# Mutating a nanobody against a bacterial DUF1330 domain-containing protein

The surface this nanobody covers is a mostly helical patch of a bacterial DUF1330 domain-containing protein, where aromatic rings and a proline lie among charged side chains. All structures and binding effects described here come from computational prediction rather than measurement.

Target sequence: MAAYFIVDIEVNDPQMYEEYRKLVGPTLERYGGKFLARGGATETIEGDWRPKRLVMLEFEDADQFKRWYYSPEYSEAREIRFKASSARAILVEGIVEGI

Starting nanobody: EVQLVESGGGLVQPGGSLTLSCAASGSISSTSPMAWYRQAPGKKRELVAGIQNAAFAGYMDSVKGRFTISRDNAKNSVYLQMNSLRAEDTAVYYCTAVGRGSSSPYSGEYWGQGTLVTVSS

In silico complex, binder last:
Amino acid sequence: MAAYFIVDIEVNDPQMYEEYRKLVGPTLERYGGKFLARGGATETIEGDWRPKRLVMLEFEDADQFKRWYYSPEYSEAREIRFKASSARAILVEGIVEGI
Amino acid sequence: EVQLVESGGGLVQPGGSLTLSCAASGSISSTSPMAWYRQAPGKKRELVAGIQNAAFAGYMDSVKGRFTISRDNAKNSVYLQMNSLRAEDTAVYYCTAVGRGSSSPYSGEYWGQGTLVTVSS
Repeated sequence: MAAYFIVDIEVNDPQMYEEYRKLVGPTLERYGGKFLARGGATETIEGDWRPKRLVMLEFEDADQFKRWYYSPEYSEAREIRFKASSARAILVEGIVEGI
Repeated sequence: EVQLVESGGGLVQPGGSLTLSCAASGSISSTSPMAWYRQAPGKKRELVAGIQNAAFAGYMDSVKGRFTISRDNAKNSVYLQMNSLRAEDTAVYYCTAVGRGSSSPYSGEYWGQGTLVTVSS
């Protein structure tokens, strides 16, 4: 069952964040992560949620997301992201098609 | 030159508990994640759990609800509390971290030498 990593990012140091962006792609390729959204425009339809920079990633399952997230390869990049930005993030499991 | 030393492995009956410890020497960032991996005989090494800080830990489905990873930055240590142990948990358990060597501007990955956990009646 696919797993989706959804991240609402506030970039505080744009120059350092660009260094993160250069590093993250190869780690996703290695671990089978796929961008579904990467900072695209958002429109609030209901409520008061106004994402700063929204990223959505798809993984084969939650275990594969965790292999990536806690890998040495991504951990180096994530350290830079943490210094350059703040974020709220969740992992959500996709649906199992019943029919 | 980060060194990781695991301890706390041993023989335990099914349903039992163990606590593994991993002490790190050298420089690791308090925000750099640490993780536990394990390798059972004849199998590839696999992730067990990872931790960023006390509020943010992740577990593989096979151990979720039974294992708890925790981190004590003051002691430069990470722990794995293993409860409700099963025969399939038998493996050598390795601690990992990402950190900088003293002679390198770049981060490197570091691994301990492992501690054996045997779950057997």

Numbering is sequential along each chain. Each trial mutates the parent, meaning the best design so far, and is judged against it.

## Gly108Lys

Binder Gly108, in the CDR3 loop, has no lasting contact with the target. What does lysine do here?

The mutation is predicted to be severely damaging, leaving no reliable binding pose, and is dropped. Contacts do not explain this; the loop may need glycine's backbone flexibility.

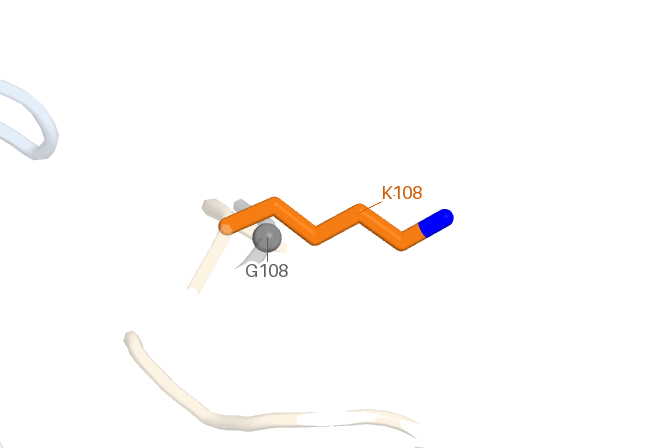
Gly108Lys on the parent's pose, with the old residue gray and the new orange; target residues, blue in other close-ups, are too distant to draw. In every panel, a dashed line is a polar contact in that particular model; a bond that most other predictions lack is treated as absent in the text.

## Gln52Ile

In CDR2, binder Gln52 hydrogen-bonds to target Arg78 and rests against Phe82. How does isoleucine compare?

It is predicted to be highly damaging, so glutamine stays. No dependable complex emerges. Isoleucine branches near the backbone and its side chain cannot hydrogen-bond, and either difference could matter.

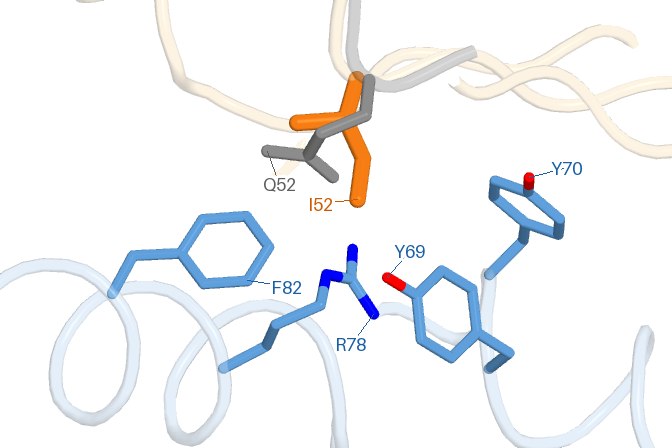
Gln52Ile on the parent's pose, with target Tyr69, Tyr70, Arg78 and Phe82.

## Gly50Arg + Ser107Thr

Binder Gly50 in CDR2 grazes target Tyr70, while Ser107 in CDR3 lies against target Glu76. What happens when both grow?

Heavy damage is predicted, and the parent stands. The binder cannot be placed with confidence. Arginine may be too large for the space beside Tyr70, though the pair cannot separate its effect from threonine's.

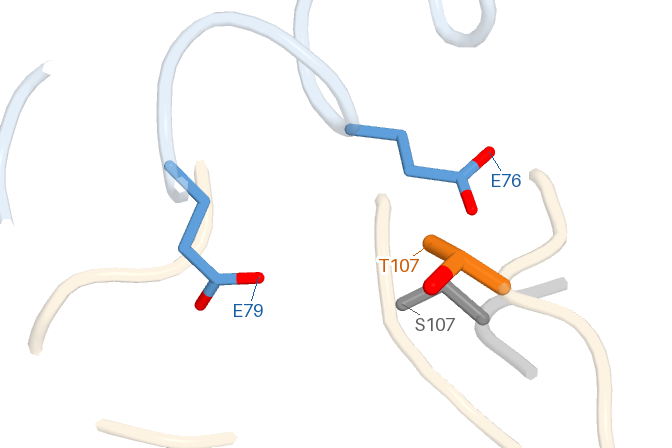
Ser107Thr on the parent's pose, with target Glu76 and Glu79.

## Asn53Asp + Ser107Arg

Binder Asn53 in CDR2 makes no consistent target contact, and Ser107 touches target Glu76. What follows from charging both positions?

The pair is predicted to be advantageous and enters the parent. Arg107 keeps the contact with Glu76 and adds a salt bridge to target Glu79, while Asp53 finds no steady partner. A positive charge beside two glutamates is a plausible explanation, although neither mutation is tested alone.

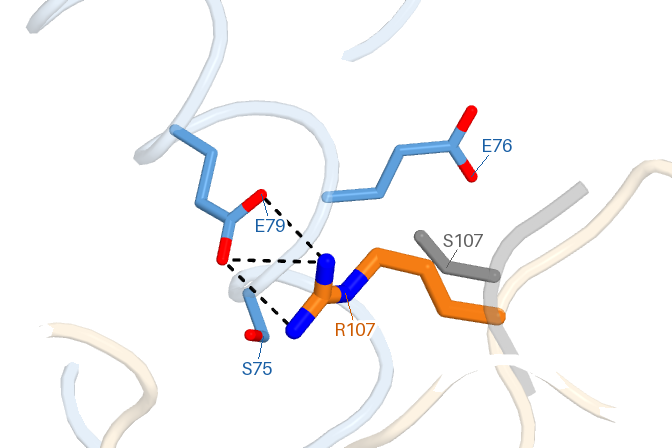
Ser107Arg with target Ser75, Glu76 and Glu79.

## Arg107Ser + Gly108Lys

Binder Arg107 meets target Glu76 and pairs with Glu79; its neighbour Gly108 still has no steady contact. What if the positive charge moves one position along?

The move is predicted to be severely damaging and is discarded. The pose becomes uncertain. Serine cannot form the salt bridge, but the earlier result for Gly108Lys alone suggests that lysine could suffice to explain the loss.

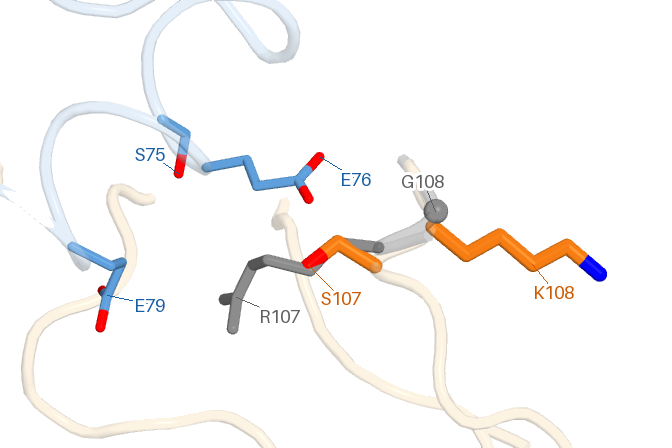
Arg107Ser + Gly108Lys with target Ser75, Glu76 and Glu79.

## Tyr106Thr + Arg107Phe

In the binder's CDR3, Tyr106 has no regular target partner, while Arg107 engages target Glu76 and Glu79. How do threonine and phenylalanine fare?

Together they are predicted to be advantageous, and both are carried forward. Phe107 lies against target Ser75 and Glu76, and Thr106 makes no steady contact. The salt bridge disappears, as does a hydrogen bond from binder Ser32 to target Glu79. Ring packing may outweigh polar bonds that compete with water, or threonine may help the loop's shape. Either way, position 107 does not appear to require a positive charge.

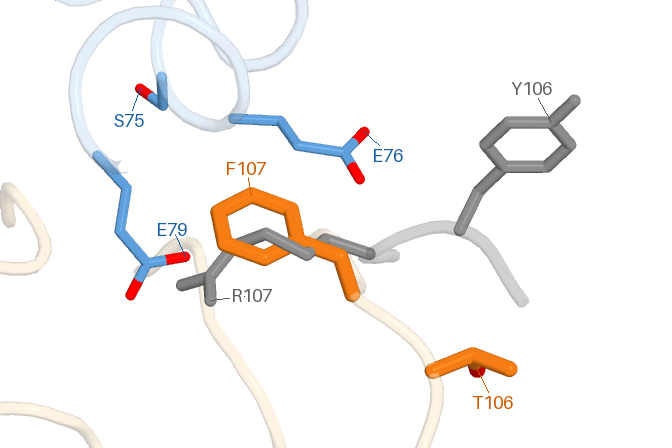
Tyr106Thr + Arg107Phe with target Ser75, Glu76 and Glu79.

## Gly50Trp + Gln52Tyr

Binder Gly50 brushes target Tyr70, and Gln52 reaches target Arg78 and Phe82. What do two aromatic side chains bring to this partly aromatic surface?

They are predicted to be very damaging, and neither is kept. No trustworthy pose remains. Rings need room to stack, and CDR2 may already sit too close to the helix.

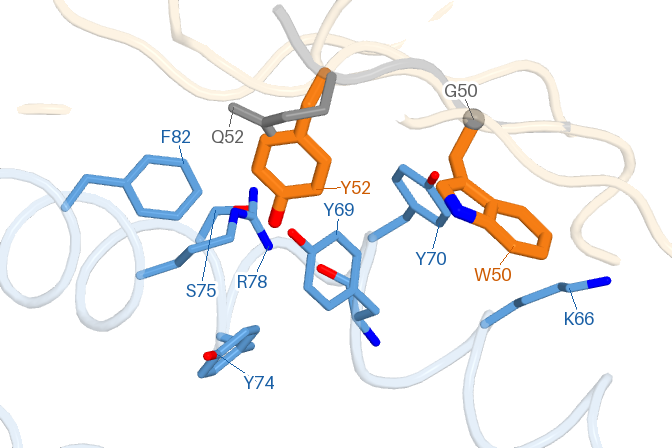
Gly50Trp + Gln52Tyr on the parent's pose, with target residues including Tyr69, Tyr70, Arg78 and Phe82.

## Gly50Ile + Gln52Phe

The binder again offers Gly50 beside target Tyr70 and Gln52 bonded to target Arg78. How does a purely hydrophobic pair perform?

This combination is also predicted to be highly damaging, leaving the parent unchanged. The model cannot settle on a complex, perhaps because of crowding, the missing glutamine hydrogen bond, or both.

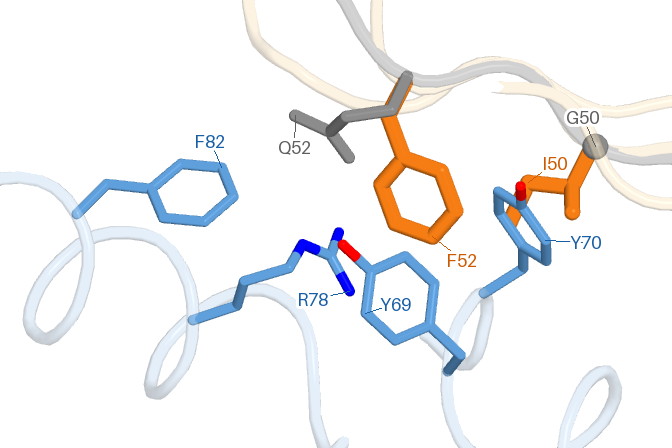
Gly50Ile + Gln52Phe on the parent's pose, with target Tyr69, Tyr70, Arg78 and Phe82.

## Gly50Ile + Ala57Phe

Binder Gly50 and Ala57, both in CDR2, only skim target Tyr70. What if they are enlarged while Gln52 is left alone?

The prediction is severely damaging, so the small residues remain. The pose is unreliable even with glutamine present. A light contact need not mean empty space, and either replacement could obstruct Tyr70.

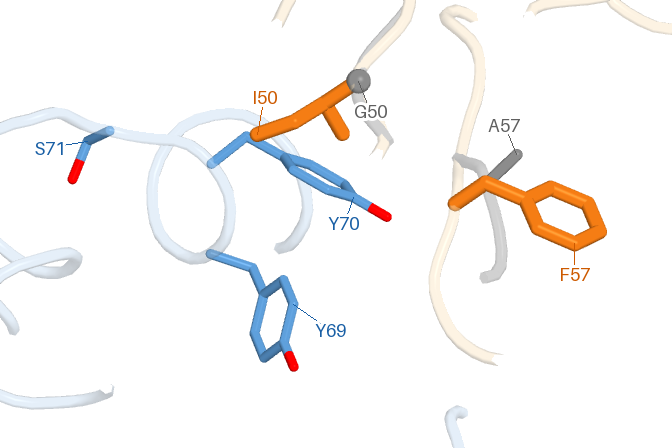
Gly50Ile + Ala57Phe on the parent's pose, with target Tyr69, Tyr70 and Ser71.

## Tyr59Trp + Phe107His

Binder Tyr59 in CDR2 makes a backbone hydrogen bond with target Lys66, and Phe107 rests on target Ser75 and Glu76. What comes of exchanging each ring for another?

The exchange is predicted to be strongly damaging and is rejected. There is no dependable pose to inspect. Tryptophan's bulk might displace the bonded backbone, or the smaller, more polar histidine might pack less well.

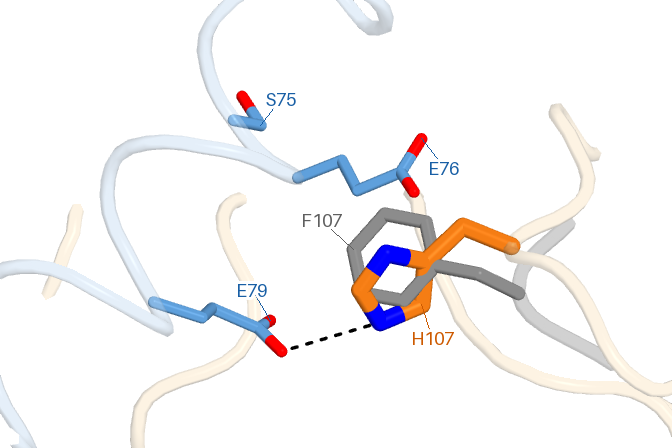
Phe107His with target Ser75, Glu76 and Glu79.

## Glu109Leu

Binder Glu109 in CDR3 lies against target Pro72. How does leucine change things?

Leucine is predicted to be advantageous and joins the parent. It contacts both Pro72 and Ser75 of the target. A hydrocarbon side chain probably suits the proline ring better than a carboxylate, which is costly to take out of water.

Contacts shift elsewhere too. Binder Ser32 regains its hydrogen bond to target Glu79, binder Pro33 moves from target Ser75 to Tyr70, and binder Tyr37 bonds to the Tyr70 backbone. Binder Gly58 loses its backbone bond to Tyr70, and Gln52 leaves target Phe82. The benefit may therefore extend beyond leucine's own contacts.

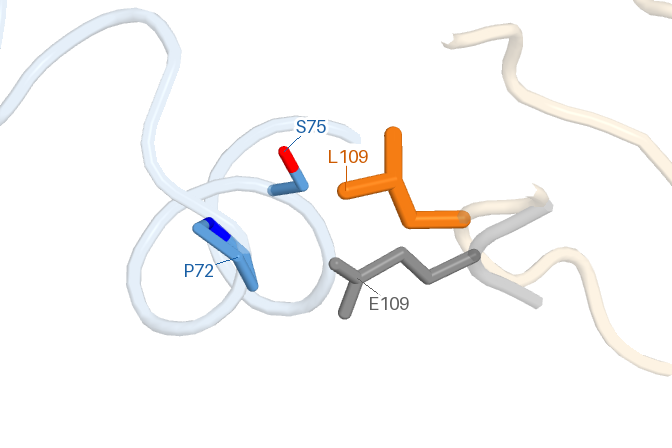
Glu109Leu, with the previous binder laid onto the new pose, beside target Pro72 and Ser75.

## Gln52Leu

In this parent, binder Gln52 hydrogen-bonds to target Tyr69. What is the effect of leucine, which is similar in size?

It is predicted to be severely damaging, and glutamine is retained. No reliable pose is found. Since leucine and isoleucine both fail as single mutations, loss of the polar amide is a likelier cause than branching near the backbone.

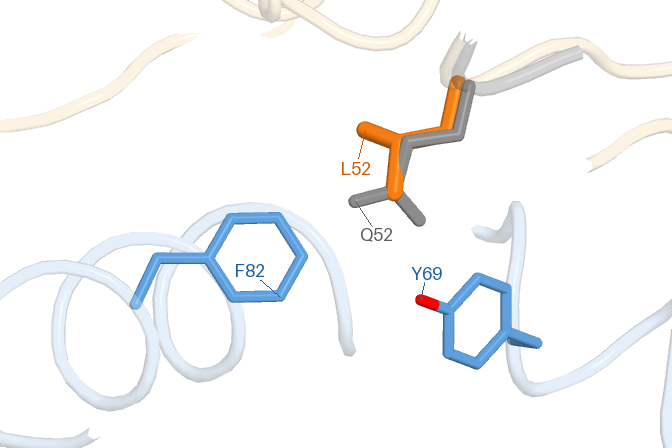
Gln52Leu on the parent's pose, with target Tyr69 and Phe82.

## Ser32Arg + Gly50Asp

Binder Ser32 in CDR1 hydrogen-bonds to target Glu79, and Gly50 just reaches target Tyr70. What do charges at these sites do?

A very damaging effect is predicted, and the parent holds. The binder's placement is uncertain. Arginine could in principle pair with Glu79 but may not fit, while aspartate adds bulk and charge where glycine has neither.

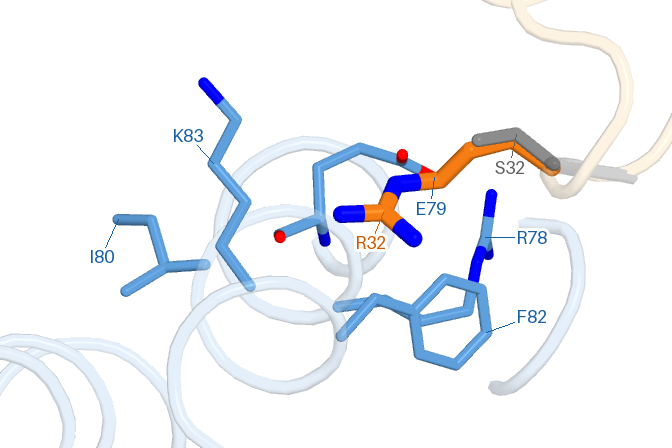
Ser32Arg on the parent's pose, with target Arg78, Glu79, Ile80, Phe82 and Lys83.

## Tyr59Lys + Phe107Tyr

Binder Tyr59 retains its backbone bond with target Lys66, while Phe107 now leans on target Lys83. How do lysine and tyrosine compare?

The pair is predicted to be highly damaging and is set aside. No convincing complex results. The Tyr59 ring may support the local backbone, a new lysine may repel Lys66, or the added hydroxyl at 107 may be poorly accommodated.

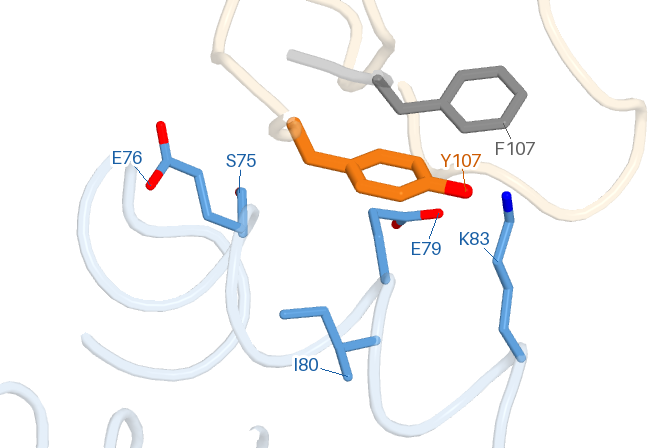
Phe107Tyr on the parent's pose, with target Ser75, Glu76, Glu79, Ile80 and Lys83.

## Leu109Gln

Binder Leu109 covers target Pro72 and Ser75. What happens with glutamine, which is polar but uncharged?

Glutamine is predicted to be damaging, though less drastically than the other losses, and leucine stays. Gln109 keeps Pro72 but loses Ser75, while binder Gln52 and Val98 gain contacts with target Phe82 and Ser75, respectively. Leucine outranks both glutamate and glutamine, suggesting that nonpolar packing matters beyond simply removing a charge.

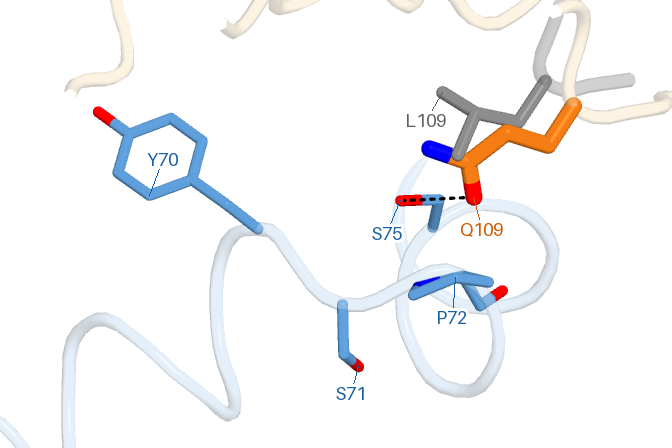
Leu109Gln with target Tyr70, Ser71, Pro72 and Ser75.

## Gln52Val + Val98Tyr

Binder Gln52 bonds to target Tyr69, and Val98 in CDR3 sits against target Glu79. What if the first shrinks and the second grows?

The result is predicted to be severely damaging, so neither mutation is adopted. The pose is again unreliable. Valine lacks the amide, consistent with the other losses at 52, and tyrosine's own effect remains unknown.

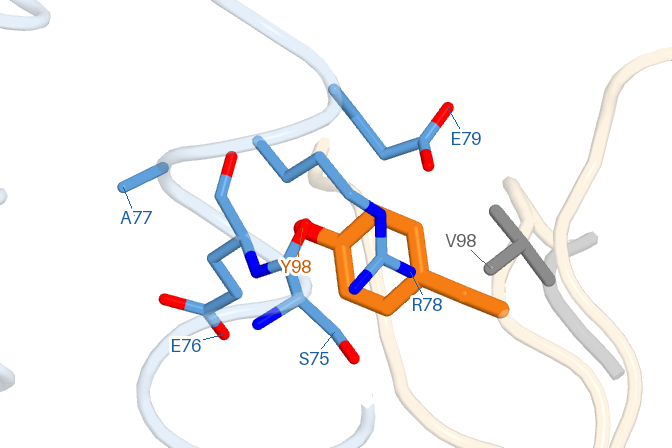
Val98Tyr on the parent's pose, with target Ser75, Glu76, Ala77, Arg78 and Glu79.

## Ser32Asp + Phe107His

Binder Ser32 bonds to target Glu79, and Phe107 touches target Lys83. How do aspartate and histidine fare?

They are predicted to be strongly damaging, and the parent is kept. The complex cannot be modelled with confidence. Aspartate may repel Glu79, and histidine may pack poorly against lysine, but their contributions cannot be separated.

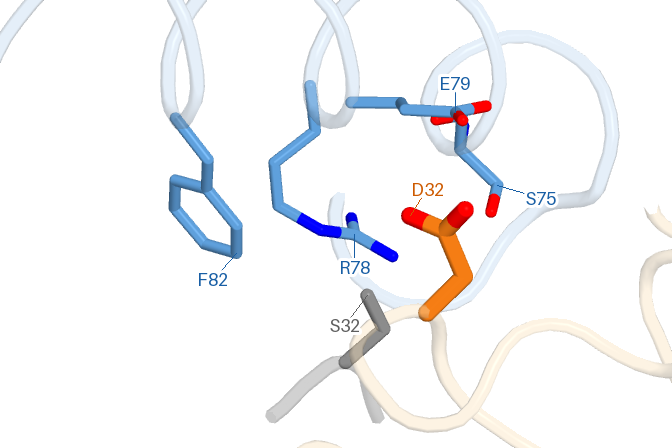
Ser32Asp with target Ser75, Arg78, Glu79 and Phe82.

## Asn53Asp + Tyr106Thr + Ser107Phe + Glu109Leu

The best design of the series carries these mutations relative to the start. Together they are predicted to be highly advantageous, with a confidently modelled interface.

Final nanobody: EVQLVESGGGLVQPGGSLTLSCAASGSISSTSPMAWYRQAPGKKRELVAGIQDAAFAGYMDSVKGRFTISRDNAKNSVYLQMNSLRAEDTAVYYCTAVGRGSSSPTFGLYWGQGTLVTVSS

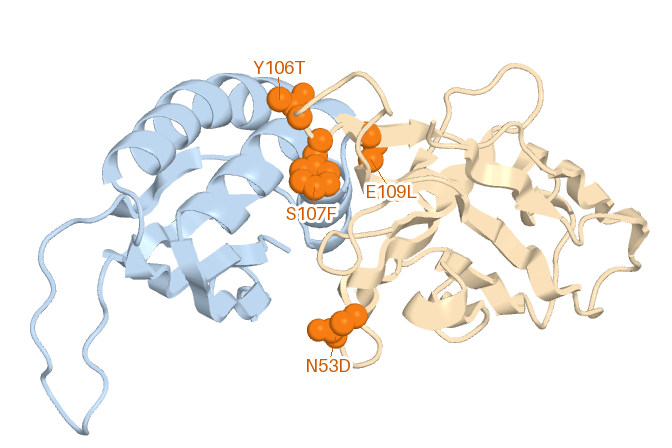
The final complex, with the target pale blue, the binder pale orange and side chains that differ from the start as orange spheres.

## What this target wants from a binder

The predictions favor nonpolar packing from CDR3: leucine at 109 against target Pro72 and Ser75, and phenylalanine at 107 against target Lys83. The evidence is firmer for leucine, because position 107 never changes alone.

They also favor uncharged hydrogen-bonding side chains, most clearly binder Gln52 near target Tyr69 and, more tentatively, Ser32 beside target Glu79. Unmutated binder residues carry much of the remaining modelled interface: Pro33, Tyr37 and Leu47 gather around target Tyr70, and Met60 rests on target Asp63 and Arg67.

The predictions argue against hydrophobic replacements at binder position 52 and lysine at 108. Keeping Gly50, Ala57, Tyr59 and Val98 is also prudent, though each is changed only in pairs. In particular, every variant that adds a side chain at 50 fares far worse, so bulk at that spot beside target Tyr70 is best avoided.